# Substitutions in a minibinder against a TerB family protein

The target is a TerB family tellurite resistance protein from Flavobacteriaceae.

Target sequence: MSISEIYESGEQKKHIEHFAAIANIAVVDGQMNEDESRLLRKFAGKLDIDEHQYTSIIKNLDKYPIPSANSMEERLEYIYELFRMIYVDHKMDEQELRLIHKYAIGLGCNAERAKGIIQKSMKIFGGEISFENYKYLLNAIE

Starting binder sequence: SEYTEEDKQYYREVLGDRVPDEEIDTALEINERQDRGEPVSPEDAERADRVRRLLFKAQFFPASQ

Structure prediction before any mutation:
Amino acid sequence: MSISEIYESGEQKKHIEHFAAIANIAVVDGQMNEDESRLLRKFAGKLDIDEHQYTSIIKNLDKYPIPSANSMEERLEYIYELFRMIYVDHKMDEQELRLIHKYAIGLGCNAERAKGIIQKSMKIFGGEISFENYKYLLNAIE
Amino acid sequence: SEYTEEDKQYYREVLGDRVPDEEIDTALEINERQDRGEPVSPEDAERADRVRRLLFKAQFFPASQ
Repeated sequence: MSISEIYESGEQKKHIEHFAAIANIAVVDGQMNEDESRLLRKFAGKLDIDEHQYTSIIKNLDKYPIPSANSMEERLEYIYELFRMIYVDHKMDEQELRLIHKYAIGLGCNAERAKGIIQKSMKIFGGEISFENYKYLLNAIE
Repeated sequence: SEYTEEDKQYYREVLGDRVPDEEIDTALEINERQDRGEPVSPEDAERADRVRRLLFKAQFFPASQ
């Protein structure tokens, strides 16, 4: 039966896709050290990924697509969605920031632009914000 | 909107011999055209996207020594 599979919400599907992308950066050949495991579990918690989903995703990372962005707007949309989902509690440690920096670089941002976008995003996200307003604020903050 | 020499070196170090240096340079040039809003053929978009996907995956999977 596929109805419950269809109703795995569009939101949860996005959470799974973002988590899998992060895990693909952090996991080497299905192996991870204790620090990597702790980091991924923290992200899974932020993304409402339960233990069964976590285990399934980690075992099947090679089946999840890598994000593809062919414009700055598409890159910003991926970053916006990630921040919207994981920066809810306004807390990020240095390991999380380094991983997100590499996420932005992997989407195609140069290193300085990635750093700037992340720093501005932490200032911008204080509540619900639309992608259009996010783009506006990124350009307005200097 | 330009990739510095440090940005290019990062690509080369992470990707190693998986992608020739000239293909990296081509991909970064295409990225810049996309950032400027210039038209990019589907073939060129895929070339750049392939390099980005390889970089994305390789940032924690070091290139062969």

Nothing here is measured in an experiment: both the structures and the effects on binding are computational predictions.

## Step 1: Binder position 34

The p.Gln34Glu variant's predicted affinity sinks far below that of the starting design, our template. Gln34, in the binder's second helix, lies against target Asn70. With glutamate, no reliable complex emerges. The two side chains are almost the same shape, so we might suspect the new charge, or the loss of an amide that can donate hydrogen bonds.

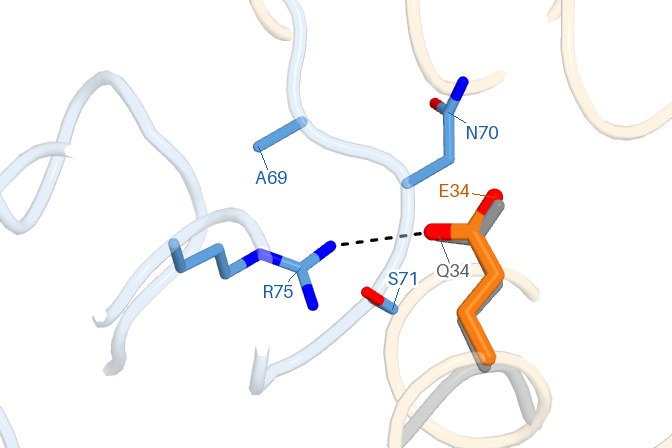
Here is p.Gln34Glu beside target Asn70 and Arg75, with the old side chain gray, the new one orange and the target's residues blue. These views use one predicted model apiece and draw its polar contacts as dashes; the text counts only contacts that most of the models share.

## Step 2: Binder positions 52, 59 and 60

The p.Arg52Tyr/p.Gln59Trp/p.Phe60Ile substitutions sharply reduce predicted affinity. In the template, Arg52 reaches from the third helix to hydrogen-bond with target Asn70 and the Ala69 backbone. In the following loop, Gln59 bonds to the backbone of target Lys102, and Phe60 nestles among target Ile25, Ala26 and Leu99. The variant finds no convincing pose, and we cannot say which change is responsible.

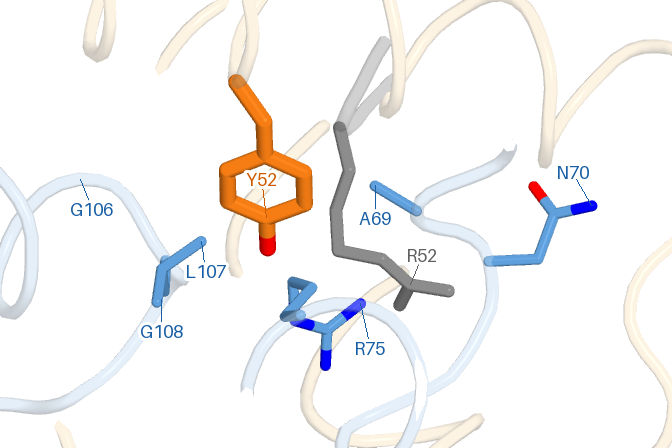
The p.Arg52Tyr substitution is shown near target Ala69, Asn70 and Arg75.

## Step 3: Binder position 58

Now p.Ala58Gly: probably tighter than the template. Ala58, in the loop after the third helix, has no persistent contact, and glycine only grazes target Asn24 and Val27. The gains come elsewhere: binder Gln34 and the Asn31 backbone hydrogen-bond to target Arg75, and binder Asp49 packs against target Ser68. Perhaps glycine's backbone freedom lets the whole binder settle better. We carry it forward.

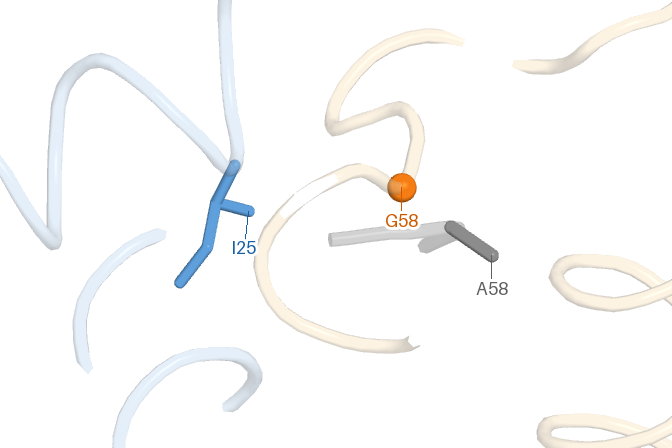
The p.Ala58Gly substitution is shown beside target Ile25.

## Step 4: Binder position 56

The p.Phe56His variant's affinity probably stays level with the template's. Phe56, at the end of the third helix, occupies a largely nonpolar pocket that includes target Ala21, Ile25, Ile66, Pro67 and Tyr103. Histidine keeps part of that packing and hydrogen-bonds to the Ala21 backbone, while binder Asn31 and Arg52 give up bonds to target Arg75 and Leu107, respectively. Gains and losses apparently balance, and we keep Phe56.

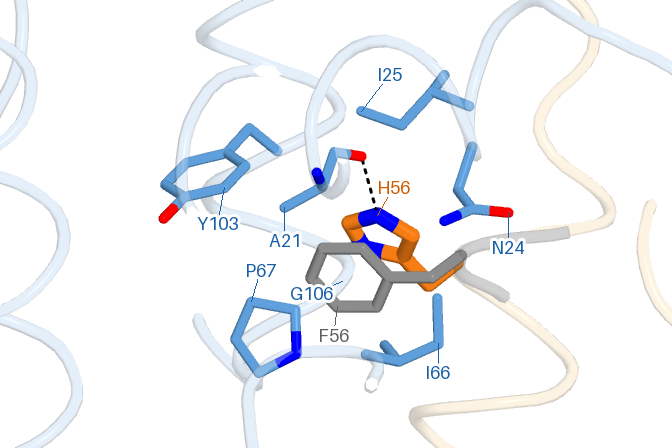
The p.Phe56His substitution is shown among target Ala21, Ile25, Ile66 and Tyr103.

## Step 5: Binder positions 31, 56 and 65

The p.Asn31Leu/p.Phe56Gln/p.Gln65Ser substitutions greatly reduce computed affinity. Binder Asn31 lies on target Gly108 and bonds through its backbone to target Arg75. Phe56 fills the pocket we just saw, and Gln65, at the binder's tail, has no lasting contact. No dependable pose remains, but with two interface positions changing together, we cannot blame either individually.

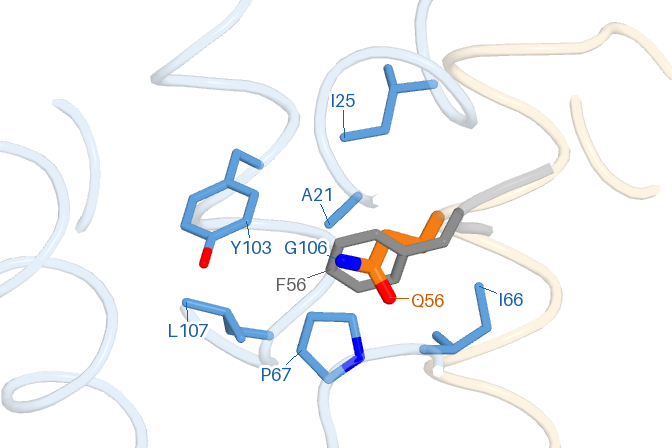
With the variant laid onto the earlier design's pose, p.Phe56Gln is shown near target Ile25, Ile66 and Pro67.

## Step 6: Binder position 58

Next, p.Gly58Ile: probably looser than the template. Glycine brushes target Asn24 and Val27, whereas isoleucine makes no consistent contact. Binder Asn31 and Gln34 lose the bonds to target Arg75 that arrived with glycine, despite new contacts from binder Glu2 and Phe61. Since both alanine and isoleucine fare worse, this loop seems to prefer having no side chain here. Gly58 stays.

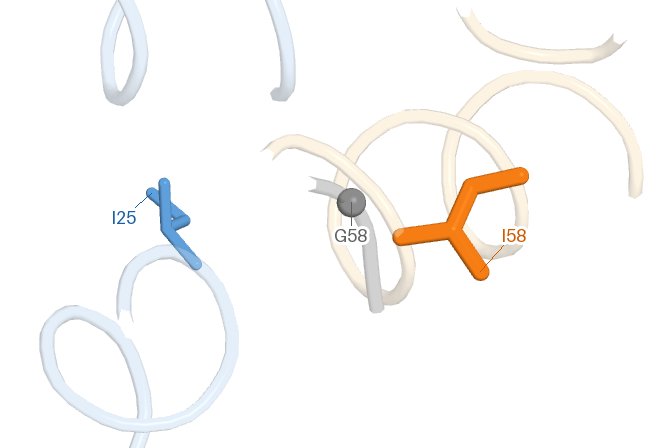
The p.Gly58Ile substitution is shown beside target Ile25.

## Step 7: Binder positions 7, 35 and 60

The p.Asp7Ile/p.Asp35Phe/p.Phe60Trp variant's predicted affinity falls far below the template's. Binder Asp7, in the first helix, hydrogen-bonds to the backbone of target Ala111, and binder Asp35 forms salt bridges with target Arg75 and Arg113. Hydrocarbon side chains can do neither job, and tryptophan needs more room than Phe60 beside target Leu99. Any of these could explain why no credible complex forms.

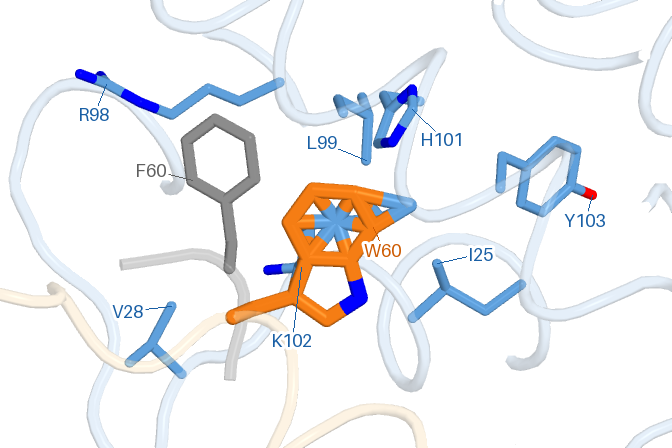
The p.Phe60Trp substitution is shown among target Ile25, Leu99 and Lys102.

## Step 8: Binder position 56

The p.Phe56Lys substitution is predicted to reduce affinity severely. Phenylalanine's packing against target Ile25, Ile66 and Pro67 gives way to no trustworthy pose at all. Histidine has shown us that this pocket accepts some polarity, so the likely trouble is burying a full positive charge with no acidic partner.

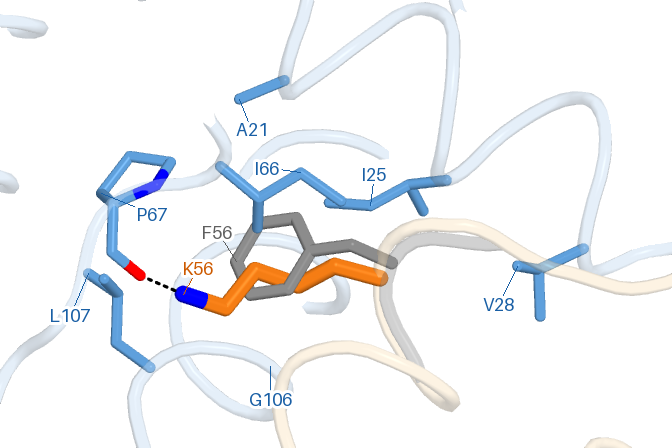
The p.Phe56Lys substitution is shown among target Ile25, Ile66, Pro67 and Leu107.

## Step 9: Binder position 57

Then p.Lys57Leu: probably much looser than the template. Lys57, in the loop just past the third helix, rests against target Asn24, and with leucine the binder no longer docks convincingly. That modest contact does not explain so large an effect.

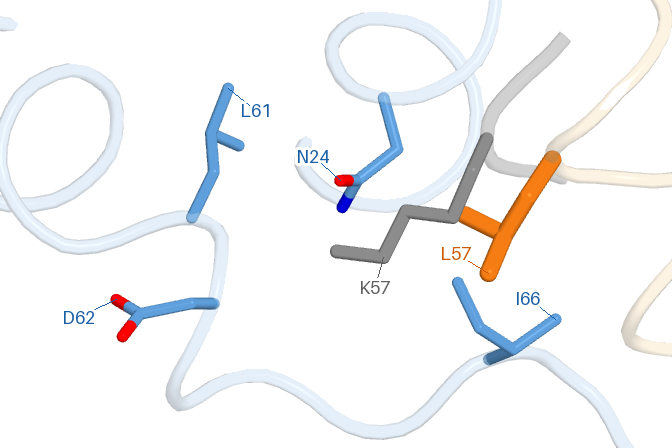
The p.Lys57Leu substitution is shown near target Asn24, Asp62 and Ile66.

## Step 10: Binder position 14

The p.Val14Ala variant's affinity probably rises above the template's. Neither side chain, in the binder's first helix, makes steady contact with the target, though binder Glu6 now packs on target Ala111. Alanine suits helices better than valine, so the benefit may come through the binder's own structure. This becomes our template.

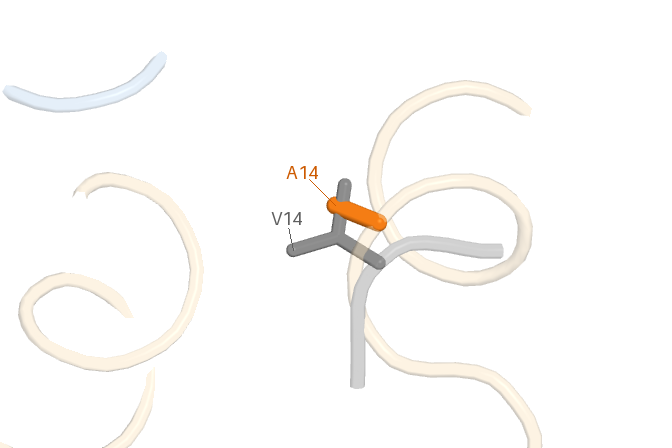
The p.Val14Ala substitution is shown, with no target residue close enough to be drawn.

## Step 11: Binder positions 10, 35 and 59

The p.Tyr10Glu/p.Asp35Glu/p.Gln59Val substitutions reduce predicted affinity by a wide margin, leaving no reliable pose. Binder Tyr10 hydrogen-bonds to target His101 and covers target Ile105 and Ala111, a surface glutamate would suit poorly. Lengthening Asp35 keeps its charge but may misalign its salt bridges to target Arg75 and Arg113. Binder Gln59 by now only skims target Val28. We cannot separate these effects.

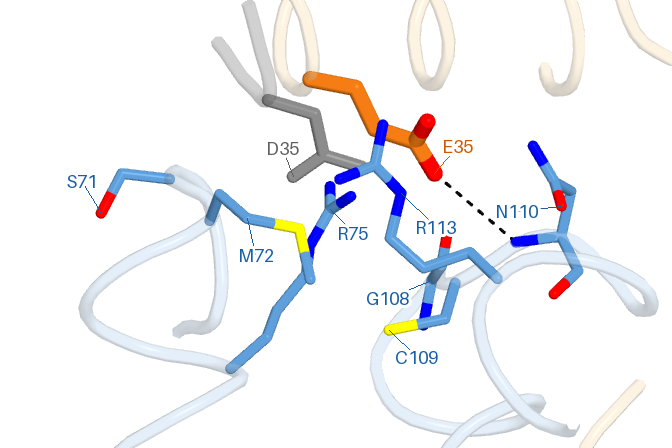
The p.Asp35Glu substitution is shown near target Met72, Arg75 and Arg113.

## Step 12: Binder positions 7, 11 and 58

Consider p.Asp7Ser/p.Tyr11Arg/p.Gly58Pro: probably far looser than the template. The changes remove the carboxylate that bonds to the backbone of target Ala111, put a charge where Tyr11 lightly meets target Ile105, and stiffen the loop at Gly58. No convincing complex results. Proline's rigidity is a reasonable suspect, but it is not tested alone.

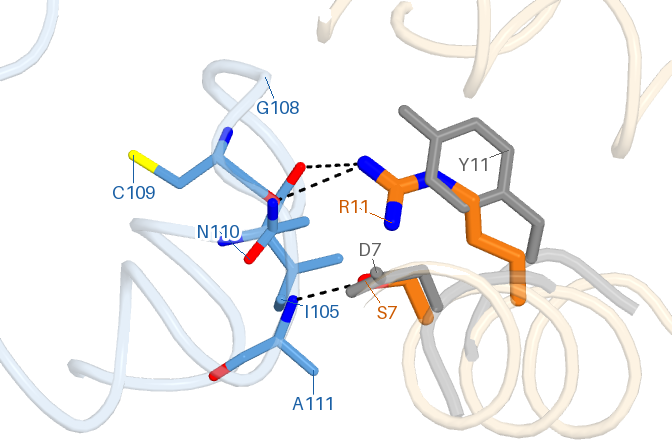
The p.Asp7Ser/p.Tyr11Arg substitutions are shown near target Ile105, Asn110 and Ala111.

## Step 13: Binder position 10

The p.Tyr10Arg variant's affinity probably sinks below the template's. Arginine loses tyrosine's hold on target His101 and Ile105, and hardly reaches target Ala111. Binder Glu6 and Asp7 also lose contacts, and new bonds from binder Glu2 and Tyr3 do not make up for it. The aromatic ring appears to help seat the first helix, so we retain it.

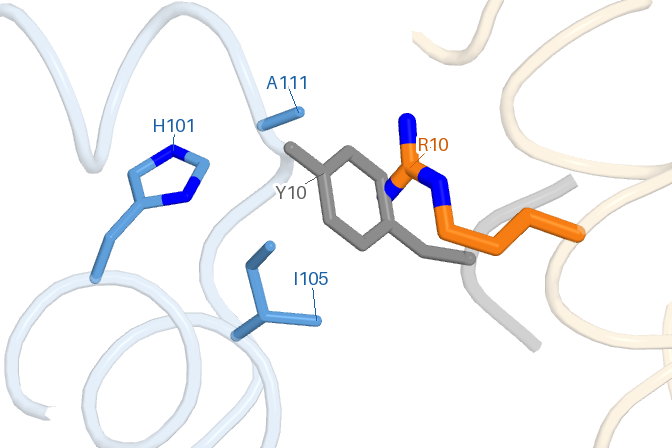
The p.Tyr10Arg substitution is shown near target His101, Ile105 and Ala111.

## Step 14: Binder positions 2, 56 and 59

The p.Glu2Pro/p.Phe56Gln/p.Gln59Trp substitutions enhance predicted affinity, and we carry all three forward. Proline gives up a faint contact with target Asn110. Gln56 trades much of phenylalanine's packing for hydrogen bonds to the backbones of target Pro67 and Gly106. Trp59 lies across target Lys102 and Ile105, where glutamine had been doing little.

Notice the main chain, too: binder residues 56, 58 and 59 now bond backbone to backbone with target Ile25, and Gly58 also does so with target Asn24. The credit belongs to the set. Gln56 and Trp59 each appeared earlier in a combination that fared badly, so a poor combination need not rule out its members.

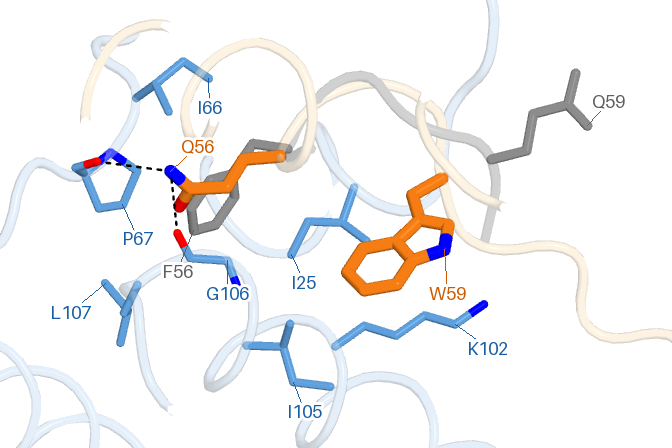
The p.Phe56Gln/p.Gln59Trp substitutions are shown among target Ile25, Pro67, Lys102, Ile105 and Gly106.

## Step 15: Binder position 55

Now p.Leu55Met: probably looser than the template. Leu55, in the third helix, packs against target Ile105 and Gly106, while methionine keeps only a glancing contact with Ile105. Although binder Trp59 gains packing on target Ile25, leucine's compact, branched shape seems the better fit. We keep it.

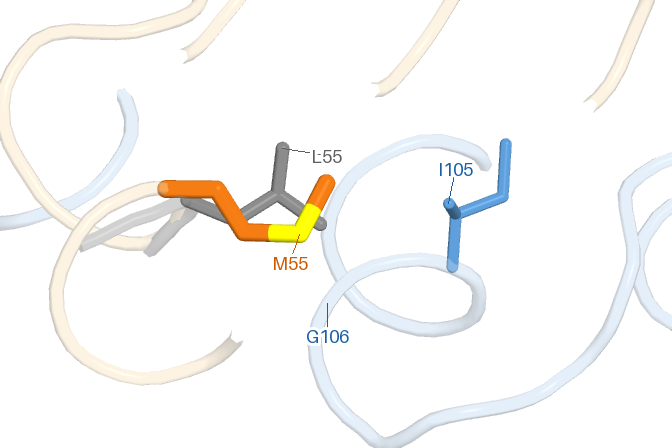
The p.Leu55Met substitution is shown beside target Ile105 and Gly106.

## Step 16: Binder positions 34, 52 and 59

The p.Gln34Asn/p.Arg52Lys/p.Trp59Phe variant's computed affinity drops far below the template's, and no dependable pose is found. Each change looks conservative, yet each takes something away. Asparagine shortens Gln34's reach toward target Asn70 and Arg75. Lysine lacks the broad guanidinium group of Arg52, which bonds to target Ala69, Asn70 and Leu107. Phenylalanine offers target Lys102 and Ile105 less surface. Which loss matters most remains open.

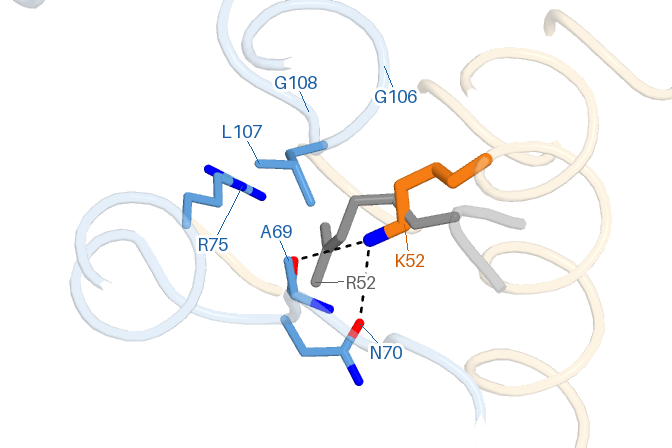
The p.Arg52Lys substitution is shown near target Ala69, Asn70 and Leu107.

## Step 17: Binder position 59

The p.Trp59Glu substitution greatly reduces predicted affinity. Packing on target Lys102 and Ile105 disappears, and both this residue and binder Phe60 lose their backbone bonds to target Ile25. You might expect glutamate to pair with Lys102, but no salt bridge appears. Tryptophan presumably uses that lysine's hydrocarbon stem as a packing surface, helping to hold the loop in place.

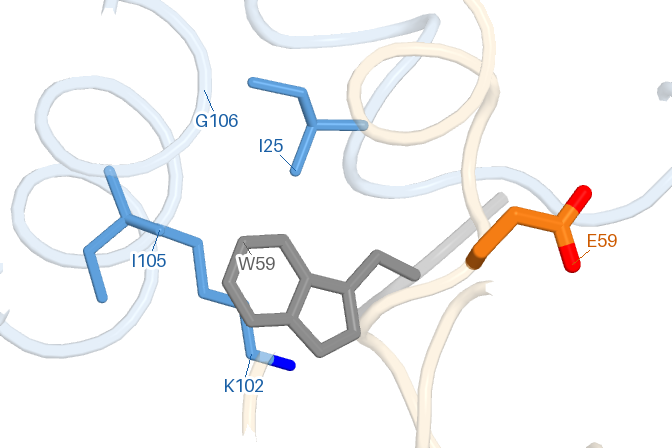
The p.Trp59Glu substitution is shown near target Ile25, Lys102 and Ile105.

## Step 18: Binder position 7

Next, p.Asp7Glu: probably much looser than the template. Glutamate still bonds to the backbone of target Ala111, but its packing shifts from target Asn110 to Ala111. Binder Tyr10 comes away from target His101, Ile105 and Ala111, while binder Tyr3 and Tyr11 gain contacts. The extra methylene apparently displaces the first helix, preserving a hydrogen bond at Tyr10's expense.

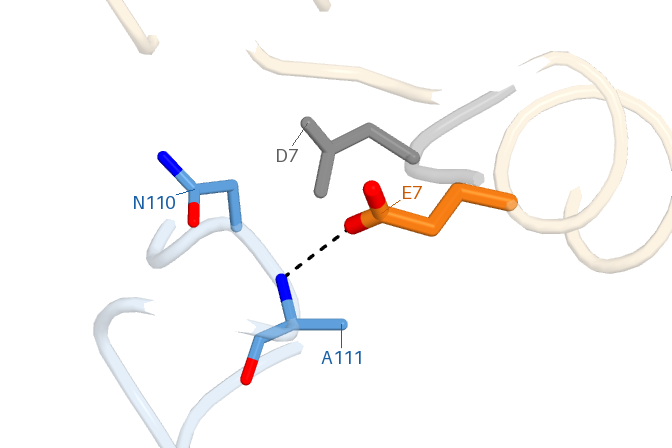
The p.Asp7Glu substitution is shown beside target Asn110 and Ala111.

## Step 19: Binder position 56

The p.Gln56Gly variant's affinity probably sinks below the template's. The hydrogen bonds to target Ile25, Pro67 and Gly106 go, leaving only light contacts. Binder Arg53 and Lys57 also lose their packing on target Ile66, and binder Leu55 leaves target Ile105, though binder Asp49 and Arg52 gain a little. Glutamine seems to support its neighbors as well as filling the pocket, and it stays.

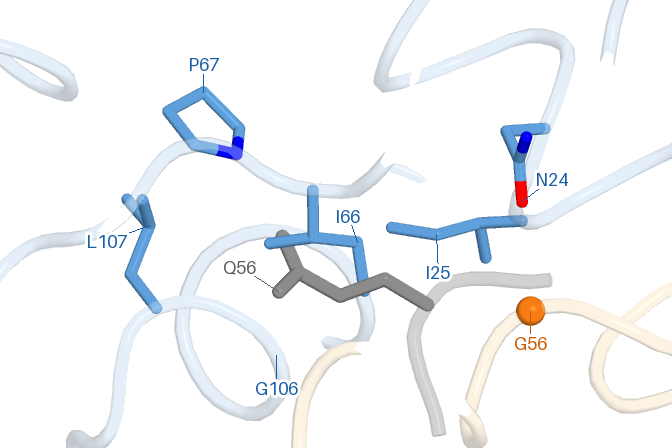
The p.Gln56Gly substitution is shown among target Ile25, Ile66, Pro67 and Gly106.

## What this target wants from a binder

The best design is the template from step 14. It carries p.Glu2Pro/p.Val14Ala/p.Phe56Gln/p.Ala58Gly/p.Gln59Trp and is predicted to bind far better than the start, with a confidently modelled interface.

Final binder sequence: SPYTEEDKQYYREALGDRVPDEEIDTALEINERQDRGEPVSPEDAERADRVRRLLQKGWFFPASQ

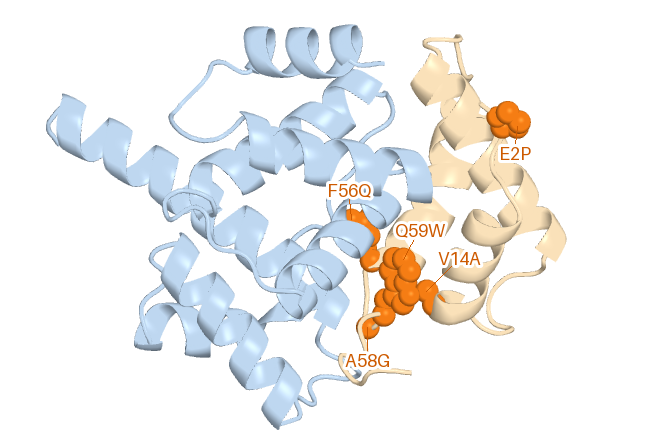
The whole final complex is shown with the target pale blue, the binder pale orange and the side chains that differ from the start as orange spheres.

Around target Ile25, the predictions favor a binder loop that lies close enough to bond backbone to backbone, with glycine at 58 and a large aromatic at 59 covering target Lys102 and Ile105. Binder Leu55 and Phe60 supply hydrophobic packing on either side, though Phe60 is never varied alone. Position 56 favors an uncharged side chain that packs or bonds within its pocket, with glutamine in the best design.

Around target Asn70 and Arg75, the favored designs keep a polar network: an amide at binder position 34, an acid at 35 and arginine at 52. Only Gln34 is tested alone. Along target His101 to Ala111, the predictions favor the short acid Asp7 and the ring of Tyr10, with alanine at binder position 14, away from the interface.

They disfavor new charges at binder positions 10, 34, 56 and 59, glycine at 56, leucine at 57 and bulk at 58. They also warn against trusting a substitution because it looks conservative: glutamate at 7 and methionine at 55 each weaken modelled binding, so length and shape appear to matter alongside chemical class.